# Designing an antibody Fv against a DUF1918 protein

The target is a DUF1918 domain-containing protein from Catellatospora. Every structure here is modeled, and every binding outcome is a prediction from those models, not a measurement.

Target sequence: MTAPRNEPLWFVADGSRVVLGSEVRLDDGPGVYGVVVGVDPGHGMPVVEVRTGPQAGQVRRLWPGRIPGLRAAA

Starting Fv: VH: QVQLQESGPGLVKPSETLSLTCAVSGYSISRIHSSGWIRQPPGKGLEWIGSISYSGRTSYNPSLKSRVTISVDTSKNQFSLKLSSVTAADTAVYYCAGEIGDIPEFSNWGQGTLVTVSS VL: QSVLTQPPSVSAAPGQKVTISCSGSSSVSDSVFFSWYQQLPGTAPKLLIYDNNIRPSGIPDRFSGSKSGTSATLGITGLQTGDEADYYCGTHLSPDVDVFGGGTKLEIK

Here is the predicted structure of the unmutated complex.
């Protein structure tokens, strides 16, 4: 059980807001998505774990403008 | 090709202000996520001095921050370092560097310039 | 004192593998990302690894990185004499403060 969360305000390329736990489309290929699993303490950007595709399991920082949109809610 | 190039005096007297400029070519400085200064005393390691973001927000090494000013001049596509009240301990090679493209680390570096603090 | 601690030097023969460690102090969050820089003699640093294990374009796959908690490791396989250099780890702290390790000199013997 985590303490109350301070959620950053991130808007991705299509204007959708994302938060911790959001499923996001990635531009790595058709159907590739990831999950926002953290906040980079250095730049305050989303930390995304890739869930599908050849890079599944990779954890990387992504500028919000490089994230196309939400996976499930267009 | 993106290039960063340091310029400024190679010799500075104690108690004066060290002033350097980094000229950016092949890329707009307004698109660099973070533009930073790093120094390296002869024979020693790298020390981050400070950075300025594309939005103009500065961040400084706590051990130096009372003496450091970093600024940007977008019309000249340059950013600058001022380090006040210098001593011999400030003698170092000074690098400018940028976080360019999608990489949130210093992906592009200048060649470095030696600044000697001496009477 | 040192936020990031590296061994001062490591050595290995050509063709071998070496690892270089980077240990974060108690001030380093376990959620930070590590980077690695190579500095060949007389040159500026070059980014080798970012986001713990991602190589920028142009970096050969014999360079690798990993993270465990607040520590990072750079691995170099198939060592060549041209790999003789100083290697620095780096990270971003909260708030937006960058830090480098003290550097590790790799000697190829």

Numbering is sequential along each chain, not by an antibody scheme.

The starting design covers a target strand bearing Arg61 and a neighboring loop, Pro41 to His43. Heavy-chain Glu105 and light-chain Asp51 form salt bridges with Arg61, while heavy-chain Pro104 and light-chain Phe33 pack against it. Light-chain His92 and heavy-chain Glu99 meet the loop. Heavy-chain His33 rests on target Trp63, and heavy-chain Asp102 pairs with target Arg66.

Each trial modifies the parent, meaning the best design so far.

## CDR-H3 and the light-chain loops

Problem (trial 1): What does heavy-chain P104F do together with light-chain H92A?

Solution: The pair is predicted to bind worse, so the parent stays. Phe104 reaches more of the target, adding packing on His43 and Leu62, but loses Pro104's backbone hydrogen bond to His43. Ala92 only grazes target Gly42 and His43, where histidine packs. Either a less constrained CDR-H3 or the shortened side chain could be responsible.

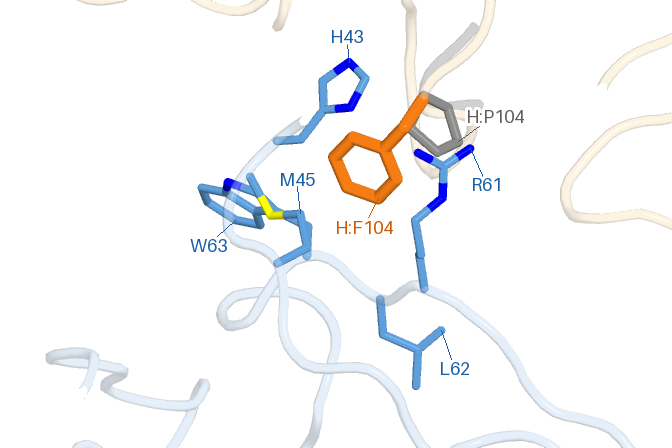
Heavy-chain P104F beside target His43, Met45, Arg61 and Trp63, with the old side chain gray, the new one orange and target residues blue. Dashes in these pictures mark polar contacts in a single prediction; only those that persist from model to model count as bonds in the text.

Problem (trial 2): How does light-chain S29D/D98Y fare?

Solution: It is computed to be favorable and becomes the parent. In CDR-L1, Asp29 brushes target Pro41, whereas serine has no steady contact. Position 98, in CDR-L3, makes no lasting contact with either side chain. These contacts hardly explain the gain.

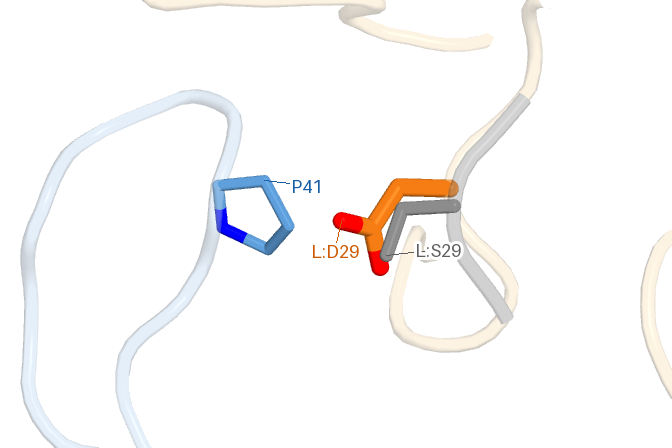
Light-chain S29D near target Pro41.

Problem (trial 3): What follows from light-chain F33Y/D51Y?

Solution: The variant is predicted to bind far worse and is dropped, with no reliable pose to inspect. In the parent, Phe33 lies against target Val47, Val59 and Arg61, while Asp51 in CDR-L2 holds Arg61 by a salt bridge and a hydrogen bond to its backbone. The tyrosines remove that charge and add bulk, which may crowd the arginine.

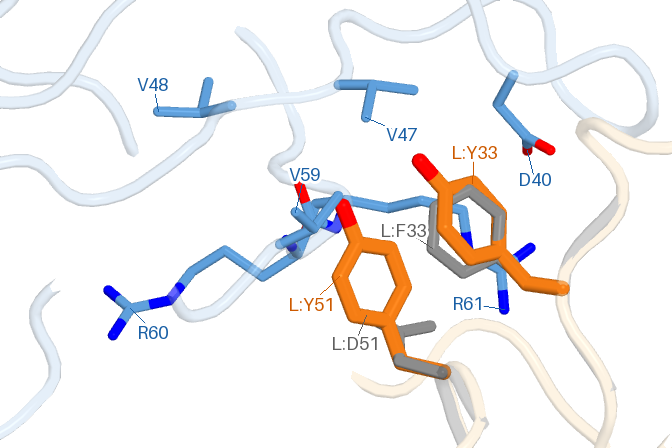
Light-chain F33Y/D51Y laid onto the parent's pose near target Val47, Val59 and Arg61.

Problem (trial 4): What about heavy-chain D102F with light-chain F33M?

Solution: They are predicted to destabilize the complex greatly, and the parent stands. No dependable pose emerges. Phenylalanine cannot replace Asp102's salt bridge to Arg66 in the target's helix, and flexible methionine lacks Phe33's flat surface. Either loss could matter.

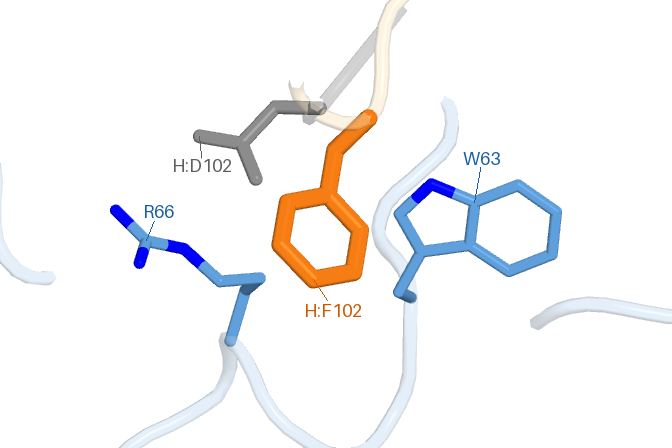
Heavy-chain D102F laid onto the parent's pose near target Trp63 and Arg66.

## Around the target's Pro41–His43 loop

Problem (trial 5): What is the effect of light-chain H92Q alone?

Solution: Gln92 is predicted to stabilize the complex and is carried forward. It keeps the packing on target Gly42 and His43, though without the hydrogen bond that His92 makes to His43 in the parent. Light-chain Asp29 now packs on target Pro41. A neutral, flexible amide may fit this loop more comfortably than a ring.

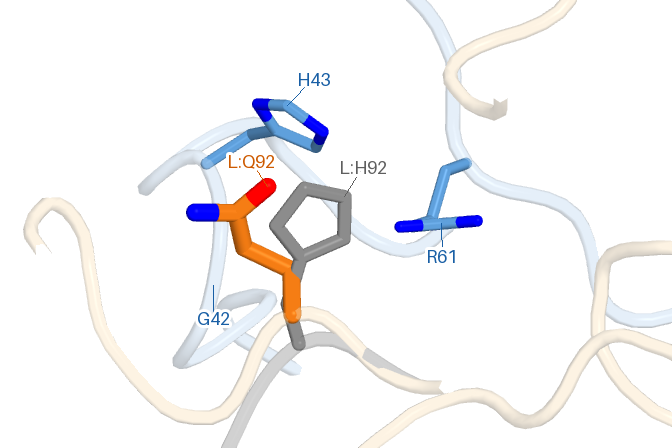
Light-chain H92Q beside target Gly42, His43 and Arg61.

Problem (trial 6): How does heavy-chain E99T combine with light-chain S31R/F33L/S94H?

Solution: The set is computed to be strongly unfavorable and is discarded; its placement on the target is uncertain. It removes Glu99's hydrogen bond partner for target His43 and puts larger residues where two serines skim the target loop. It also takes away the Phe33 ring that covers target Asp40, Val47, Val59 and Arg61. No single substitution can be blamed.

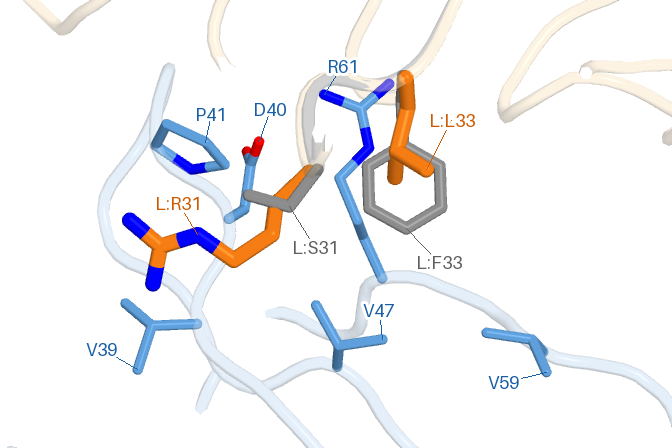
Light-chain S31R/F33L laid onto the parent's pose near target Pro41, Val47, Val59 and Arg61.

Problem (trial 7): What happens with light-chain D51S/Q92Y?

Solution: This design is predicted to bind worse and is not kept. Ser51 hydrogen-bonds to target Arg61 but cannot supply aspartate's salt bridge. Tyr92 still packs on target Gly42 and His43. Light-chain Asp96 gains a backbone hydrogen bond with Gly42, while Asp29 loses its packing on Pro41. The missing charge is a plausible cause, though not isolated.

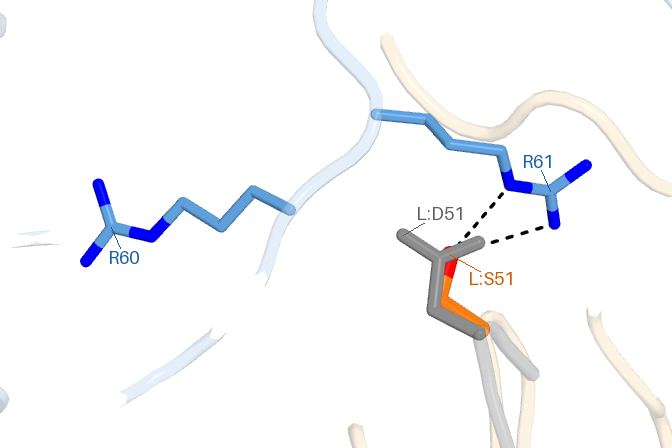
Light-chain D51S beside target Arg60 and Arg61.

Problem (trial 8): What does light-chain P95G do in CDR-L3?

Solution: It is predicted to destabilize the complex sharply, so proline stays. Pro95 only brushes target Pro41 and Gly42, yet the effects spread. Heavy-chain His33 and Pro104 lose interactions with target Trp63 and pick up His43, and light-chain Asp29 no longer packs on Pro41. Glycine probably loosens a loop that helps position the whole Fv.

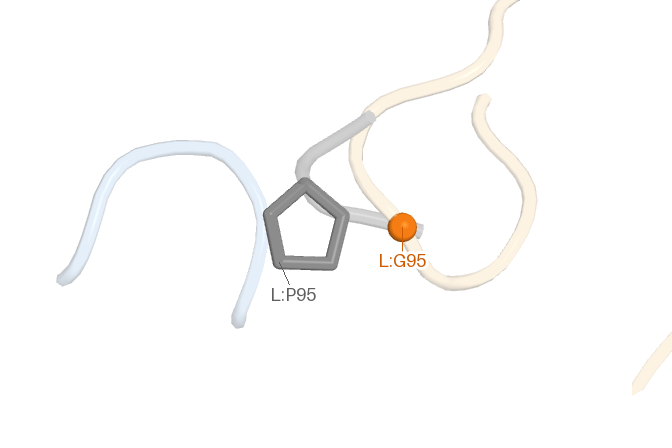
Light-chain P95G, with the old binder laid onto the new pose and no target residue close enough to draw.

Problem (trial 9): How does light-chain Q92D/P95L compare with the parent?

Solution: It is predicted to bind far worse and is set aside. Asp92 gains a salt bridge to target Arg61 but sits near the like-charged Asp40 and stops packing on His43. Leu95 packs on His43 and forms a backbone hydrogen bond with target Pro41, while heavy-chain Pro104 loses its own to His43. Repulsion or a reshaped loop may outweigh the new bonds.

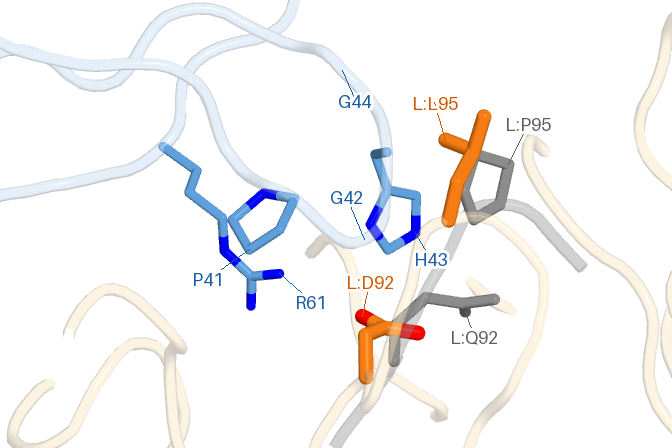
Light-chain Q92D/P95L beside target Pro41, Gly42, His43 and Arg61.

## CDR-L1 and its neighbors

Problem (trial 10): What comes of light-chain F33D alone?

Solution: The substitution is computed to be highly unfavorable, leaving no credible pose, and Phe33 remains. Although target Arg61 is close, so are Val47, Val59 and Asp40. Aspartate would leave the valines uncovered and bring two negative charges together. Every replacement tried here is consistent with a need for phenylalanine, and this one isolates the position.

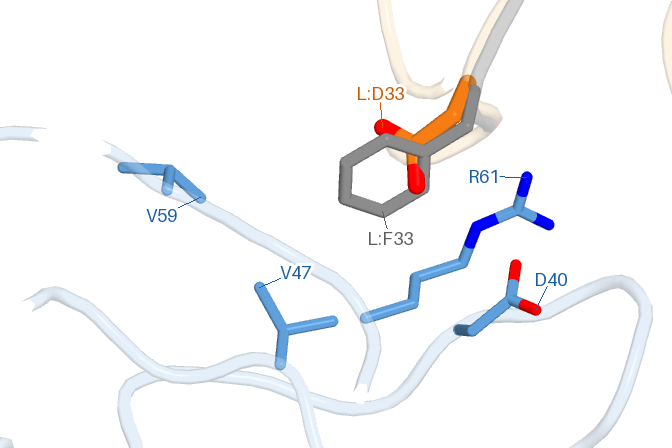
Light-chain F33D laid onto the parent's pose near target Asp40, Val47, Val59 and Arg61.

Problem (trial 11): What results from light-chain V32T/I54L/Q92H/Y98L?

Solution: The combination is predicted to bind worse, and the parent is unchanged. Thr32 only grazes target Pro41, where valine packs. Leu54 keeps the contact with target Gln58, His92 keeps those with Gly42 and His43, and Leu98 makes none. A new hydrogen bond from light-chain Asn53 to Gln58 evidently does not compensate.

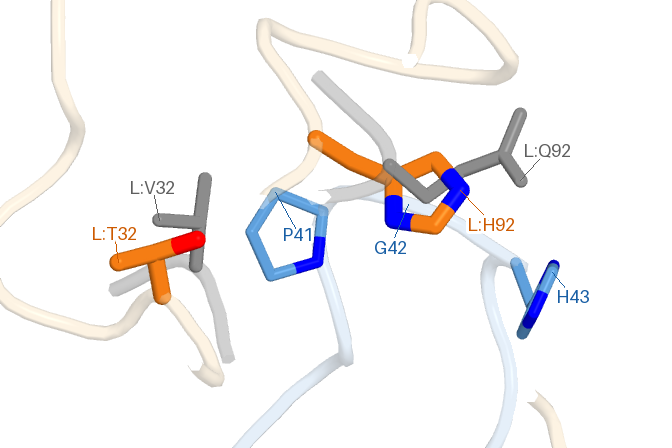
Light-chain V32T/Q92H beside target Pro41, Gly42 and His43.

Problem (trial 12): And light-chain V32T/Q92H without the other two?

Solution: This too is computed to be unfavorable and is dropped, so these two suffice for a loss. Thr32 again loosens the contact with target Pro41, perhaps because a hydroxyl suits the nonpolar ring less than a methyl does. His92 still packs on the loop but reverses trial 5, so threonine's share is unknown.

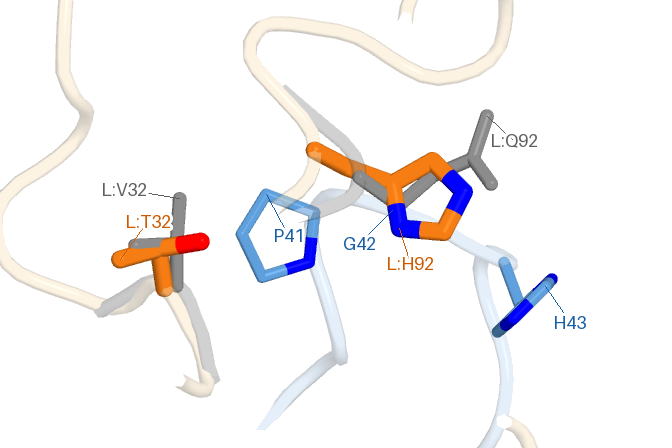
Light-chain V32T/Q92H near target Pro41 through His43.

## CDR-H3 and the interface rim

Problem (trial 13): How do heavy-chain E99M and light-chain P95I perform?

Solution: Together they are computed to be about neutral, and the parent is retained. Met99 trades a hydrogen bond to target His43 for packing. Ile95 forms a backbone hydrogen bond with target Gly42, and heavy-chain Gly101 gains one to Trp63. Branched isoleucine may preserve some of the loop stiffness that glycine lacks.

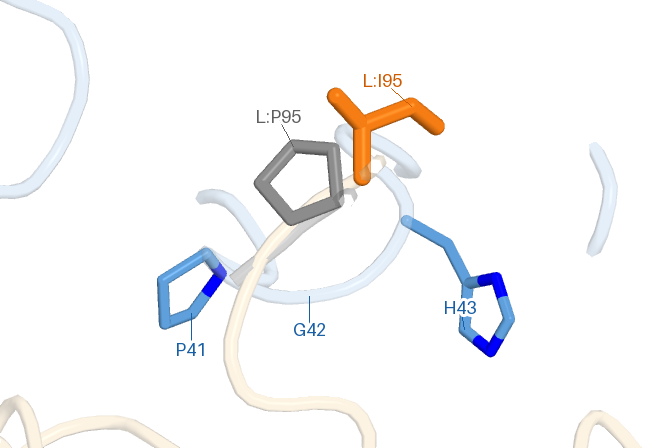
Light-chain P95I beside target Pro41, Gly42 and His43.

Problem (trial 14): What does heavy-chain E105I do by itself?

Solution: It is predicted to destabilize the complex severely, so glutamate stays. The variant has no convincing pose. Isoleucine cannot form Glu105's salt bridge with target Arg61, which suggests that light-chain Asp51 alone is not enough to hold the arginine.

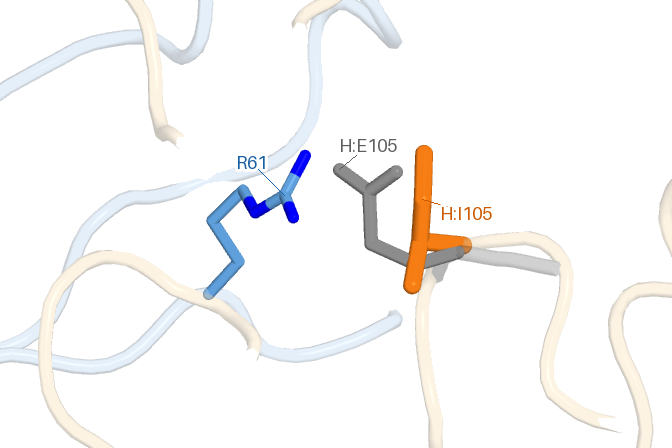
Heavy-chain E105I laid onto the parent's pose near target Arg61.

Problem (trial 15): What follows from heavy-chain Y54E/E99T/S107D with light-chain S94N?

Solution: The variant is predicted to bind better and becomes the parent. Glu54 in CDR-H2 and Asp107 in CDR-H3, like the residues they replace, make no steady contact. Thr99 gives up the hydrogen bond to target His43 and grazes Trp63, while Asn94 skims Pro41 and Gly42 as serine does. The contacts do not explain the gain, although added negative charge might suit this arginine-rich face.

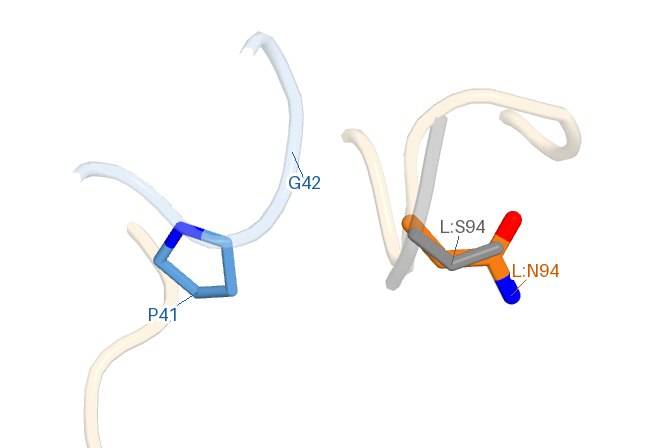
Light-chain S94N near target Pro41 and Gly42.

Problem (trial 16): How does heavy-chain D102Q fare with light-chain D29N/V32S/I54L?

Solution: The set is computed to be unfavorable and is not adopted. Gln102 still packs on target Arg66 but exchanges the salt bridge for a hydrogen bond to target Asp27. Asn29 keeps its packing on target Pro41, whereas Ser32 only brushes it. Leu54 retains target Gln58 but loses Arg60. These losses probably outweigh a new hydrogen bond from light-chain Gln92 to target His43.

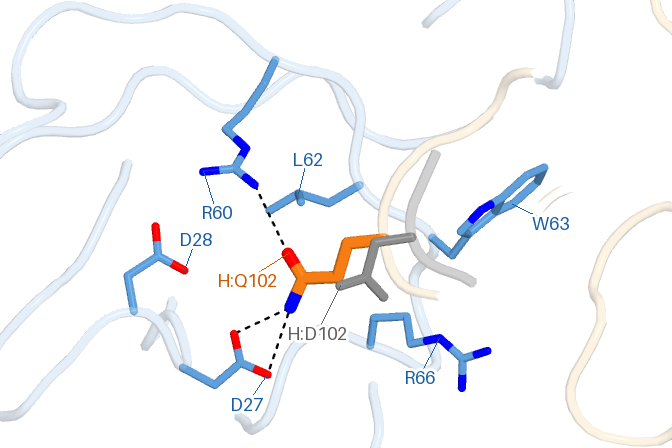
Heavy-chain D102Q near target Asp27, Trp63 and Arg66.

## The resulting design and its target

The best design comes from trial 15 and is predicted to bind far better than the start, with a confidently modeled interface. It carries heavy-chain Y54E/E99T/S107D and light-chain S29D/H92Q/S94N/D98Y.

Final Fv: VH: QVQLQESGPGLVKPSETLSLTCAVSGYSISRIHSSGWIRQPPGKGLEWIGSISESGRTSYNPSLKSRVTISVDTSKNQFSLKLSSVTAADTAVYYCAGTIGDIPEFDNWGQGTLVTVSS VL: QSVLTQPPSVSAAPGQKVTISCSGSSSVDDSVFFSWYQQLPGTAPKLLIYDNNIRPSGIPDRFSGSKSGTSATLGITGLQTGDEADYYCGTQLNPDVYVFGGGTKLEIK

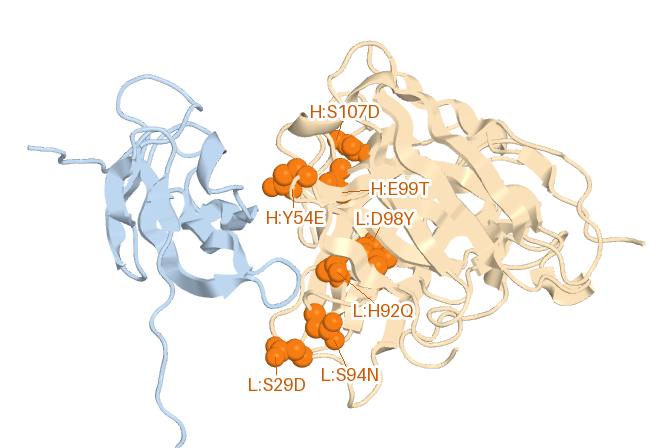
The final complex, with the target pale blue, the binder pale orange and side chains that differ from the start as orange spheres.

The predictions favor surrounding target Arg61 with two carboxylates, heavy-chain Glu105 and light-chain Asp51, and with nonpolar packing from heavy-chain Pro104 and light-chain Phe33, whose ring also covers target Val47 and Val59. Single substitutions support Glu105 and Phe33 most directly.

Along the target's Pro41–His43 loop, they favor neutral glutamine at light-chain 92, nonpolar valine at 32 and a shape-holding residue such as proline at 95. At the edges, the best design keeps heavy-chain Asp102 paired with target Arg66, heavy-chain His33 on Trp63 and light-chain Ile54 on Gln58 and Arg60. Heavy-chain 99 tolerates several kinds of side chain.

The predictions argue against removing the acids that pair with the target's arginines, replacing light-chain Phe33, putting glycine at light-chain 95, or placing an acid at light-chain 33 or 92, close to target Asp40.